# Mutations in a minibinder against a Diaporthe fascin domain-containing protein

A phenylalanine projecting from a loop is the landmark of this site on a fascin domain-containing protein from Diaporthe. Nearby strands offer hydrophobic and charged side chains, and a helix presents a tryptophan. The binder is a 69-residue minibinder with three helices.

Target sequence: MYQYNMATDSKREDNRFDDATDAASTTCPISTPPTTAAHPEYLWNGPGSVPYPEHTFQIFQKDSGKSIAIAGDKAKLDRLGFFNSSDTHWLCVKQDGYFGFQHTETGVYLGHDGQSGIRASAPHLKQWELWTPREHPAGGYELLSPCGGSSLMVLCVDRDGSTLVRRRHGTTLWEFVKV

Starting binder: SLSPEEVRREARKARREMLQEARKLLRRGGSREEIENLINRGAYGFSKILKLPPEEALEEAREVYREAQ

Computed backbone of the complex, before any changes:
Amino acid sequence: MYQYNMATDSKREDNRFDDATDAASTTCPISTPPTTAAHPEYLWNGPGSVPYPEHTFQIFQKDSGKSIAIAGDKAKLDRLGFFNSSDTHWLCVKQDGYFGFQHTETGVYLGHDGQSGIRASAPHLKQWELWTPREHPAGGYELLSPCGGSSLMVLCVDRDGSTLVRRRHGTTLWEFVKV
Amino acid sequence: SLSPEEVRREARKARREMLQEARKLLRRGGSREEIENLINRGAYGFSKILKLPPEEALEEAREVYREAQ
């Protein structure tokens, strides 16, 4: 409602929901209606959460049923959908404020080829394998790739519906679904 | 988008695939987190294929998981 900002991301572990020991606890004495609302169904909260480190995700193009899959030394969108083999499983890691996505079976990282091409062949997380998600008002995320200077390029899908490219401008949005 | 017939075909495929994964998970004794993730992935798929709101998509996915049990 108000703003925000963001002073901090707060997913502190110590804060149980609404329960920082104390302050909230200040509020805590208040606590609560059942914070849980008794609903394990909270596991589903829409098209997935923002990607976060140490967890494995499938990465879907927002409106299609296609997810990013390793294919040889490249990555492409695959029509196998939601229960594919591990070809679509990417471990999110964090380095220096950026994320990387490491394919869980082969250990290589999703990255680019220095230009617009996208590949899955780098064994280490270096400059070409850095990504930053940026939430979009229409839902989902852009995936941004640093490119020289202050520029960022956007991970997109080519007109064939399957080939991944990065571009300086694009409208492709992504959703992350934890595995 | 998909025609109604294509939607039904994709939904049947997704249900079969989820059921198969659920059975594999049950045979190896998957953890609670693995089960929750499977159900969430199923719900995501059903919401995209069937255009269901999240709560309905979750119920569909839970139904498939119950069938695997």
């Amino acid at each position: 409602m108000y703003q925000y900002n963001m002073a901090t991301d707060s997913k502190r572990e110590d804060n149980r929901f609404d329960d920082a020991t104390d302050a909230a606890s200040t509020t805590c004495p208040i606590s609560t209606p059942p914070t849980t609302a008794a609903h394990p169904e909270y596991l589903w909260n829409g098209p997935g959460s923002v990607p976060y480190p140490e967890h494995t995700f499938q990465i879907f193009q927002k409106d299609s049923g296609k997810s990013i899959a390793i294919a040889g030394d490249k990555a492409k969108l695959d029509r196998l959908g939601f229960f594919n083999s591990s070809d679509t499983h990417w471990l999110c890691v964090k380095q220096d404020g950026y994320f990387g996505f490491q394919h869980t079976e082969t250990g290589v990282y999703l990255g680019h080829d220095g230009q617009s091409g996208i590949r899955a062949s780098a064994p280490h997380l270096k400059q070409w394998e850095l990504w930053t998600p940026r939430e979009h008002p229409a839902g989902g995320y852009e995936l941004l790739s640093p490119c020289g200077g202050s520029s960022l390029m956007v991970l997109c899908v080519d007109r064939d519906g399957s080939t991944l490219v990065r571009r300086r401008h694009g409208t492709t949005l992504w959703e992350f679904v934890k595995v | 988008s998909l025609s109604p017939e294509e939607v039904r075909r994709e939904a049947r495929k997704a249900r079969r695939e989820m059921l198969q994964e659920a059975r594999k998970l049950l045979r190896r004794g998957g953890s609670r987190e693995e089960i929750e993730n499977l159900i969430n992935r199923g719900a995501y798929g059903f919401s995209k294929i069937l255009k269901l709101p999240p709560e309905e998509a979750l119920e569909e996915a839970r139904e498939v998981y119950r069938e695997a049990q």

All structures and outcomes here are computed predictions, and none is a laboratory measurement. Each design is made from, and compared with, the best design so far. Mutations always refer to the binder.

## Design 1

Our calculations indicate that p.Ser1Gln, p.Met18Glu and p.Arg41Gln together strongly disfavor complex formation. In the starting design, Ser1 has no steady partner, Met18 in helix 1 rests on target Phe83, and Arg41 in helix 2 lies against target Phe83, Val177 and Val179. The variant has no reliable pose. A charge beside the ring and a shorter polar residue at 41 could both contribute.

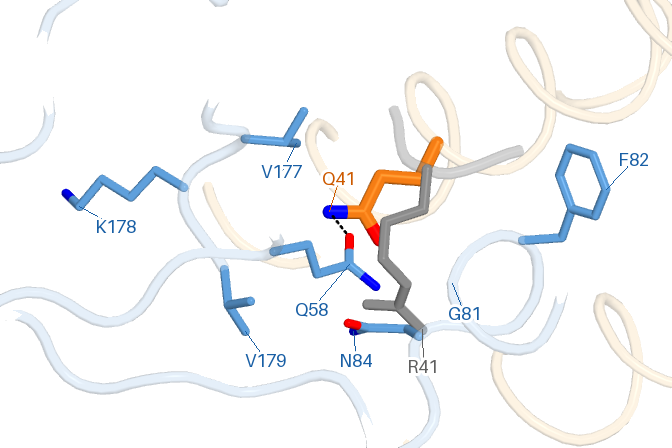
p.Arg41Gln near target Gln58, Phe82, Val177 and Val179, with the old side chain gray, the new one orange and target residues blue. Here and below, any dashes link polar atoms that lie close in one sampled model; the text goes by what most predictions agree on, which may be fewer bonds.

## Design 2

If you make p.Glu17Val, p.Met18Phe and p.Ala43Tyr, predicted binding drops sharply. Glu17 and Met18 originally flank target Phe83, while Ala43 in helix 2 meets target Trp44. The mutant cannot be placed confidently, perhaps because the added rings crowd these contacts.

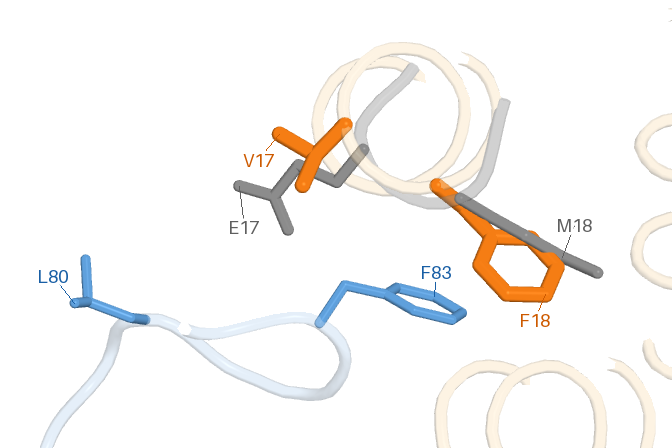
p.Glu17Val and p.Met18Phe, overlaid on the earlier pose, with target Leu80 and Phe83.

## Design 3

With p.Arg41Leu, predicted binding weakens. Leucine keeps target Phe83 and Val177, adds Gln58, Phe60 and Phe82, and gives up Val179. It looks well matched to this largely hydrophobic patch, so the contacts alone do not explain the decline.

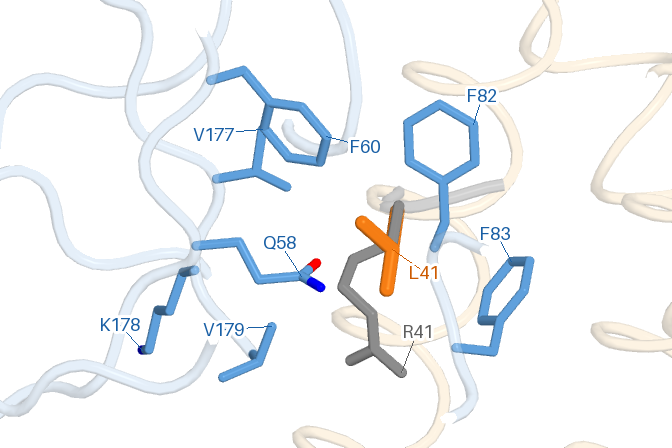
p.Arg41Leu among target Gln58, Phe60, Phe82, Phe83, Val177 and Val179.

## Design 4

The combination of p.Lys13Ile, p.Ala14Gly and p.Leu38Met is computed to be unfavorable. Position 13 stays clear of the target, position 14 trades a glancing contact with target Phe83 for one with Phe82, and Met38 in helix 2 meets Phe83 as leucine does. The binder shifts: its Glu10 gains target Leu80, but its Asn40 leaves target Trp44 and its Tyr44 leaves target Phe82. Glycine may also loosen helix 1.

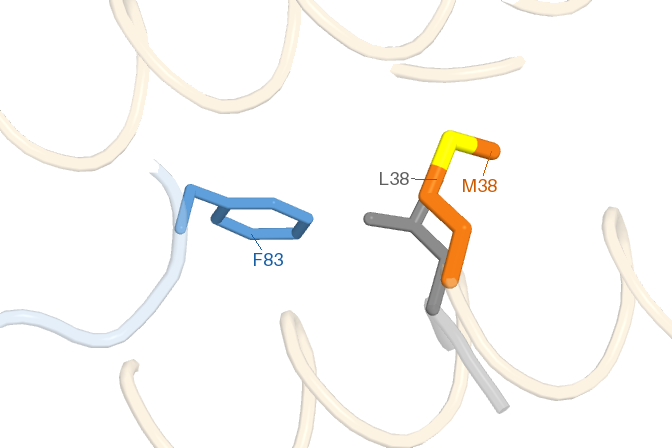
p.Leu38Met beside target Phe83.

## Design 5

Our calculations indicate that p.Leu38Phe disfavors complex formation. Unlike leucine, the new ring makes no steady contact with target Phe83, suggesting a poor fit. In the shifted pose, binder Lys48 gains a salt bridge to target Asp63, but binder Asn37 and Leu58 lose target Val179 and Trp44, respectively.

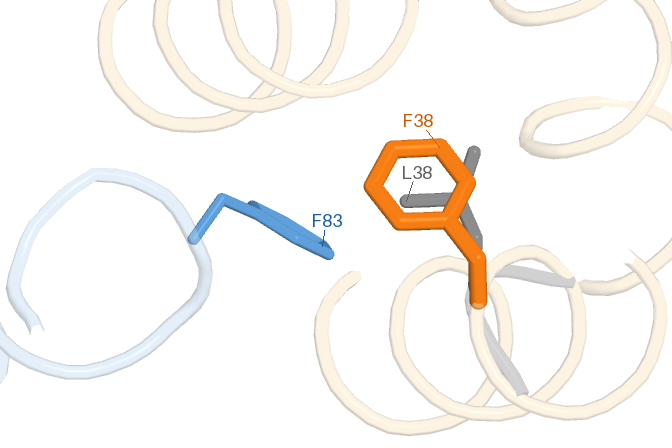
p.Leu38Phe with target Phe83.

## Design 6

If you make p.Asn37Asp and p.Arg41Leu, predicted binding goes up. In helix 2, Asn37 touches target Lys178 and Val179 and hydrogen-bonds to the latter's backbone; aspartate instead forms a salt bridge with Lys178. Leu41 contacts target Phe60, Phe82, Phe83, Val177 and Val179. Only Asp37 distinguishes this from design 3, so the charge pair plausibly makes the leucine worthwhile. Both mutations are carried forward.

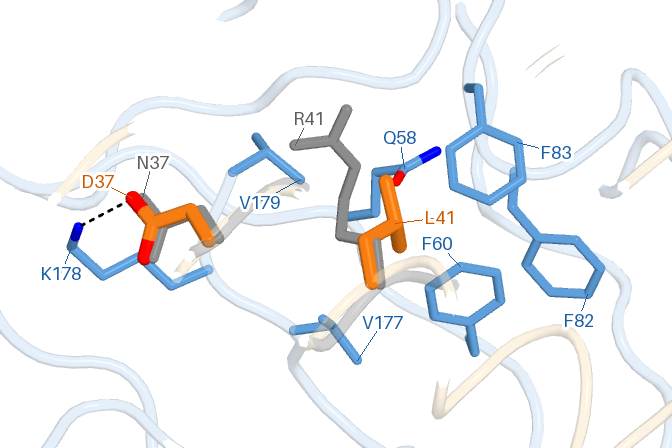
p.Arg41Leu and p.Asn37Asp with target Phe60, Phe82, Phe83, Val177, Lys178 and Val179.

## Design 7

With p.Glu17Met, p.Leu38Tyr and p.Gly42Trp, modelled binding weakens greatly. Beforehand, all three positions border target Phe83, Gly42 only lightly, and Glu17 also hydrogen-bonds to target Asn84. No credible pose emerges afterward. Methionine cannot keep that bond, and the large rings may fill the space Phe83 needs.

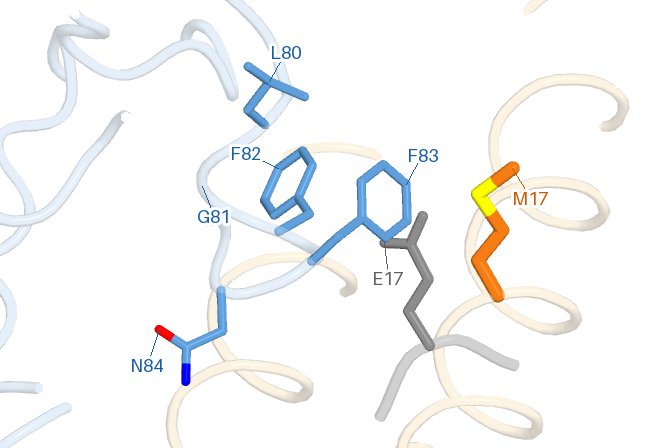
p.Glu17Met near target Leu80, Phe82, Phe83 and Asn84.

## Design 8

Together, p.Leu2Ala, p.Glu36Asp and p.Leu38His are predicted to be highly unfavorable, leaving no dependable pose. Leu2 only grazes target Arg79 and Glu36 has no steady partner. Replacing Leu38 with a polar ring beside target Phe83 is therefore the likeliest cause, though it is not tested alone.

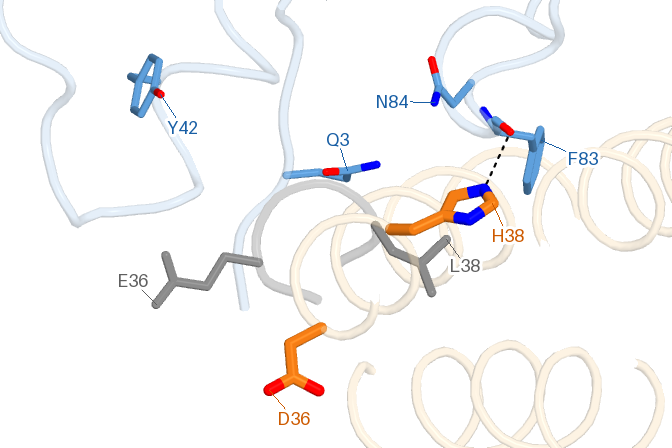
p.Leu38His and p.Glu36Asp with target Tyr42, Phe83 and Asn84.

## Design 9

Our calculations indicate that p.Arg62Lys favors complex formation. Arg62 in helix 3 brushes target Leu43, whereas lysine keeps the charge without any steady contact. Elsewhere, binder Glu10 settles against target Leu80. That contact also appears in design 4, so it offers no clear explanation. Lys62 is retained.

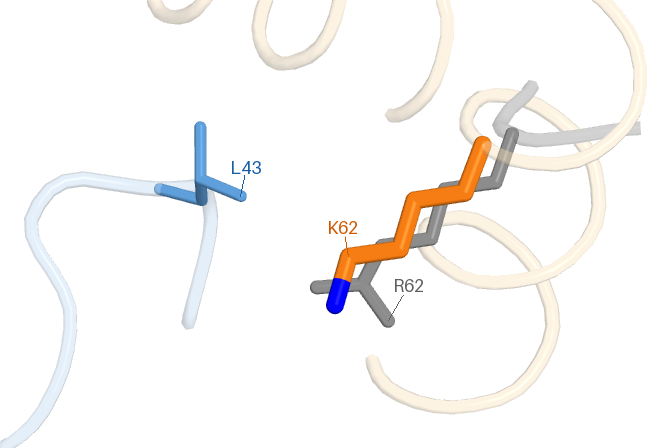
p.Arg62Lys with target Leu43.

## Design 10

If you make p.Ala14Leu, p.Glu21His and p.Phe46Tyr, predicted binding rises. In helix 1, Ala14 scarcely reaches target Phe83, while leucine covers both Phe82 and Phe83. His21 keeps glutamate's contact with Phe83 and adds a hydrogen bond to its backbone. Position 46 remains unengaged.

The pose shifts, separating binder Asn40 and Ala43 from target Trp44, and binder Leu41 from target Val179. A closer grip on the aromatic loop may outweigh these losses, although no single mutation can be credited. All three are carried forward.

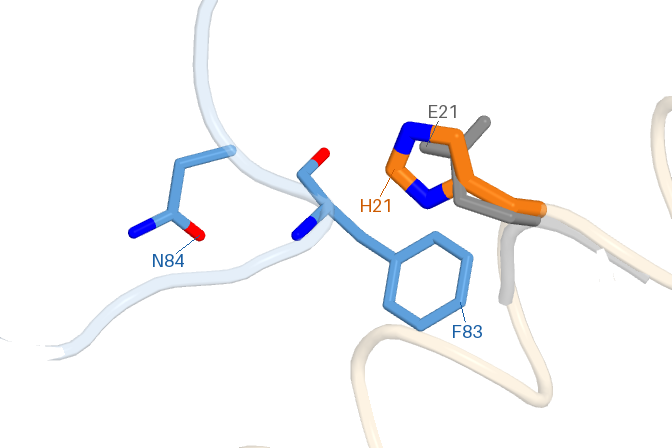
p.Glu21His beside target Phe83 and Asn84.

## Design 11

With p.Glu10Met, p.Leu41Pro and p.Ser47His, predicted binding weakens severely. Position 10 loses target Leu80, and position 41 exchanges target Phe60, Phe82, Phe83 and Val177 for Gln58, Asn84 and Val179. The previously unengaged position 47 meets target Trp44, as do binder Asn40 and Ala43, but binder Met18, His21 and Leu38 all release target Phe83. Proline may distort helix 2 and drive this rearrangement.

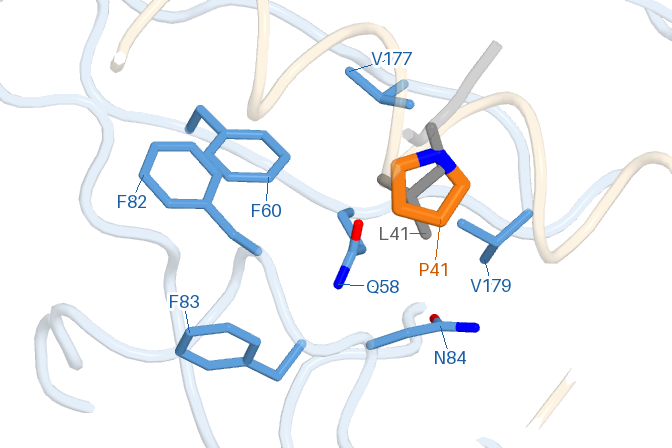
p.Leu41Pro with target Gln58, Phe60, Phe82, Phe83, Asn84 and Val179.

## Design 12

The pair p.Pro54Ser and p.Ala57Leu is computed to be very unfavorable, with no trustworthy pose. Both sit in helix 3, where Pro54 skims target Trp44 and Ala57 has no steady target contact. Such sparse contacts do not explain the result; the binder's own fold may be disturbed.

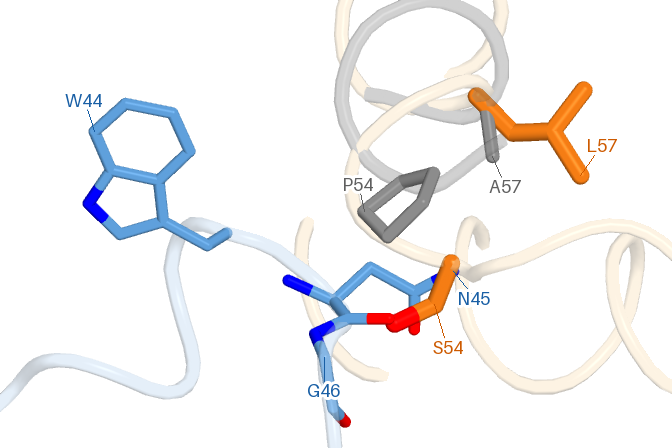
p.Pro54Ser and p.Ala57Leu, overlaid on the earlier pose, near target Trp44 and Asn45.

## Design 13

Our calculations indicate that p.Glu36Leu, p.Leu41Ala and p.Tyr44Trp strongly disfavor complex formation. Glu36 lies outside the interface, but binder Leu41 and Tyr44, a turn apart in helix 2, share target Phe60, Phe82 and Val177. Tyr44 also hydrogen-bonds to target Glu175. The variant finds no convincing pose, possibly because alanine leaves a cavity while tryptophan adds bulk and lacks the hydroxyl.

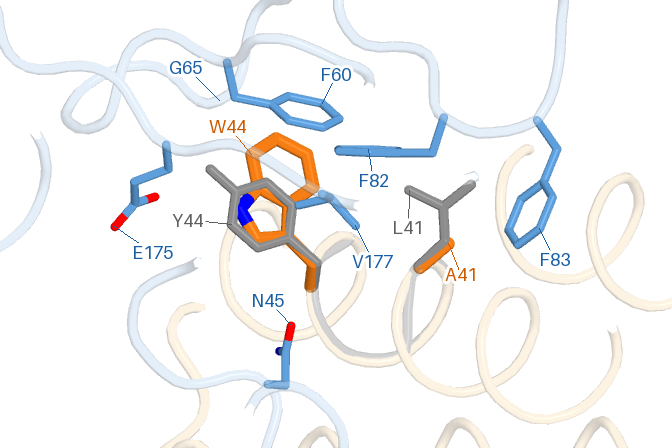
p.Tyr44Trp and p.Leu41Ala, overlaid on the earlier pose, with target Phe60, Phe82, Phe83, Glu175 and Val177.

## Design 14

If you make p.Leu38Lys, predicted binding falls steeply. Lysine still touches target Phe83, but the binder moves: its Tyr44 and Ser47 meet target Trp44, and its Ile49 loses target Phe82. Alongside design 5, this suggests that position 38 needs leucine's shape as well as its nonpolar character.

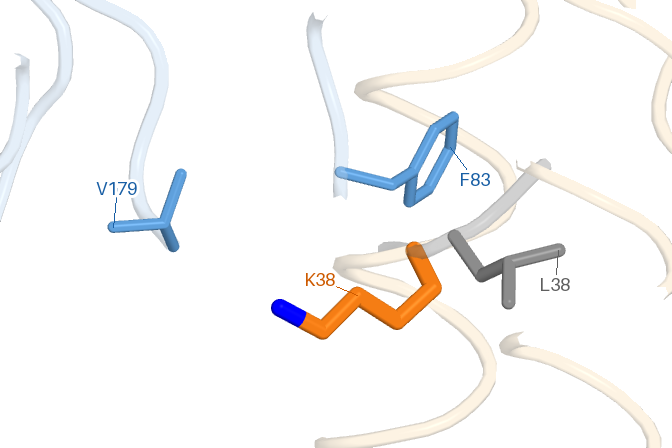
p.Leu38Lys with target Phe83 and Val179.

## Design 15

With p.Tyr44Met, modelled binding weakens drastically, and the pose becomes uncertain. Tyrosine lays its ring against target Phe60, Phe82 and Val177 while hydrogen-bonding to Glu175. Methionine, like tryptophan in design 13, probably cannot perform both roles.

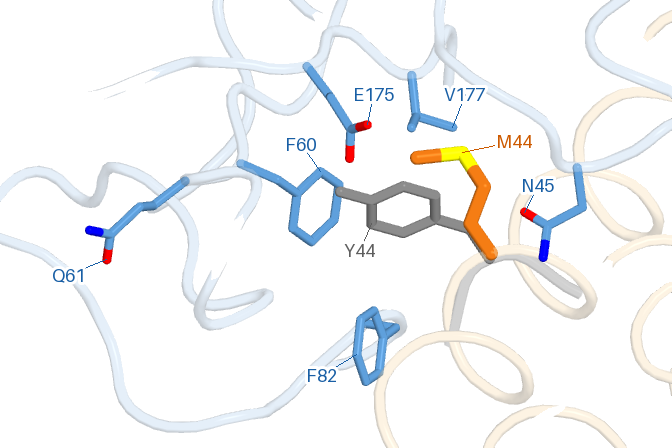
p.Tyr44Met, overlaid on the earlier pose, with target Phe60, Phe82, Glu175 and Val177.

## Design 16

In combination, p.Glu33Ile, p.Pro54Phe and p.Ala57Glu are predicted to be markedly unfavorable, and no pose is assigned with confidence. Isoleucine cannot form the salt bridge that Glu33 in helix 2 makes with target Lys178. Changing Pro54, at the edge of target Trp44, and the noncontacting Ala57 may also unsettle helix 3, as proposed for design 12.

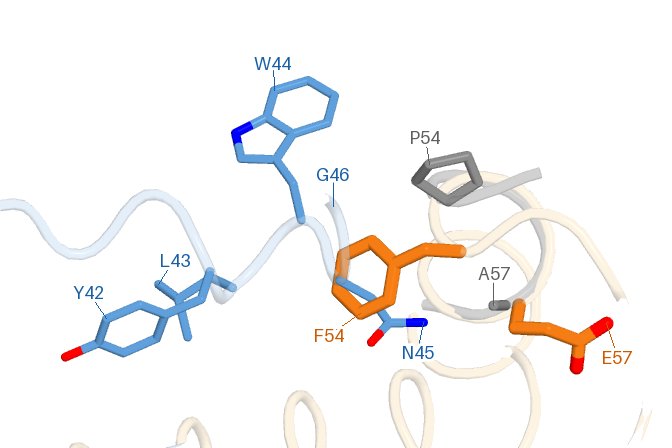
p.Pro54Phe and p.Ala57Glu, overlaid on the earlier pose, near target Tyr42, Leu43 and Trp44.

## Design 17

Our calculations indicate that p.Asp37Phe strongly disfavors complex formation. Aspartate pairs with target Lys178, whereas the phenylalanine variant has no reliable pose. The ring removes the complementary charge and may be too large here.

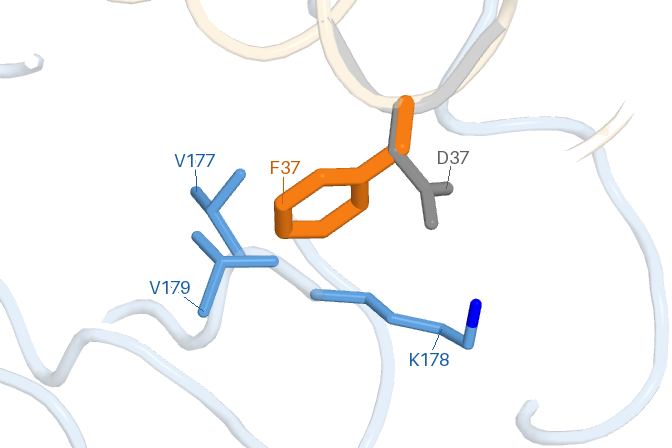
p.Asp37Phe, overlaid on the earlier pose, with target Val177, Lys178 and Val179.

## Design 18

If you make p.Arg32Glu, p.Asp37Asn and p.Lys51Gly, predicted binding goes down. Position 32 in helix 2 and position 51 in a loop lack steady target contacts before and after. The pose shifts, and Asn37 regains its backbone hydrogen bond to target Val179 but loses the salt bridge to Lys178. This fits a preference for aspartate, though the other mutations may contribute.

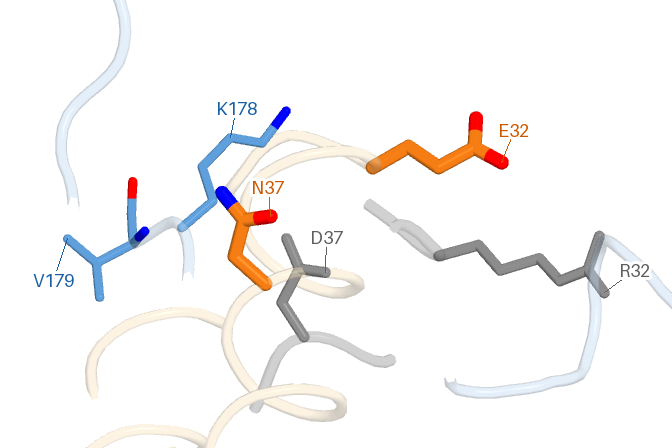
p.Asp37Asn and p.Arg32Glu with target Lys178 and Val179.

## What the target wants from a binder

Design 10 is the best overall, with a confidently modelled interface and far better predicted binding than the start. It carries p.Ala14Leu, p.Glu21His, p.Asn37Asp, p.Arg41Leu, p.Phe46Tyr and p.Arg62Lys.

Final binder: SLSPEEVRREARKLRREMLQHARKLLRRGGSREEIEDLINLGAYGYSKILKLPPEEALEEAKEVYREAQ

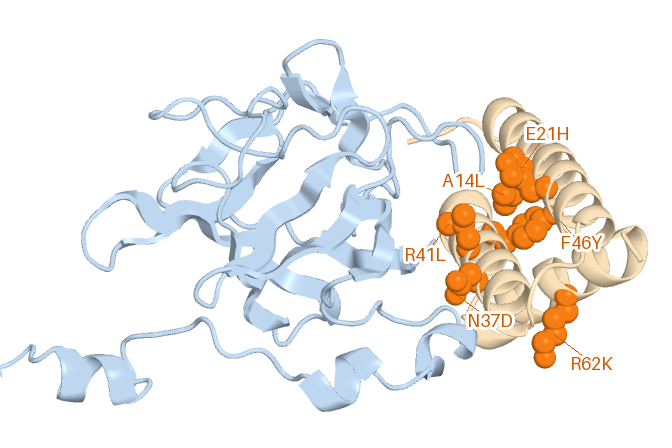
The final complex, with the target pale blue, the binder pale orange and side chains that differ from the start as orange spheres.

The predictions favor a snug, largely aliphatic cradle for target Phe83, built from binder Leu14, Met18, Leu38 and Leu41 and edged by Glu17 and His21. Binder Leu41 and Tyr44 cover target Phe60, Phe82 and Val177, with Ile49 adding to the Phe82 contact. Position 44 appears to need both a ring and a hydroxyl for target Glu175.

Complementary charges flank this core: binder Glu33 and Asp37 pair with target Lys178, and binder Lys48 with target Glu175. Leu41 is favored only when accompanied by Asp37. At the rim, binder Leu58 rests on target Leu43 and Trp44.

The predictions argue against aromatic or positively charged residues at 38, losing the acid at 37, and replacing Tyr44. With less certainty, because these mutations come in groups, they also discourage alanine or proline at 41, extra bulk around target Phe83, and changes to binder Pro54 and Ala57.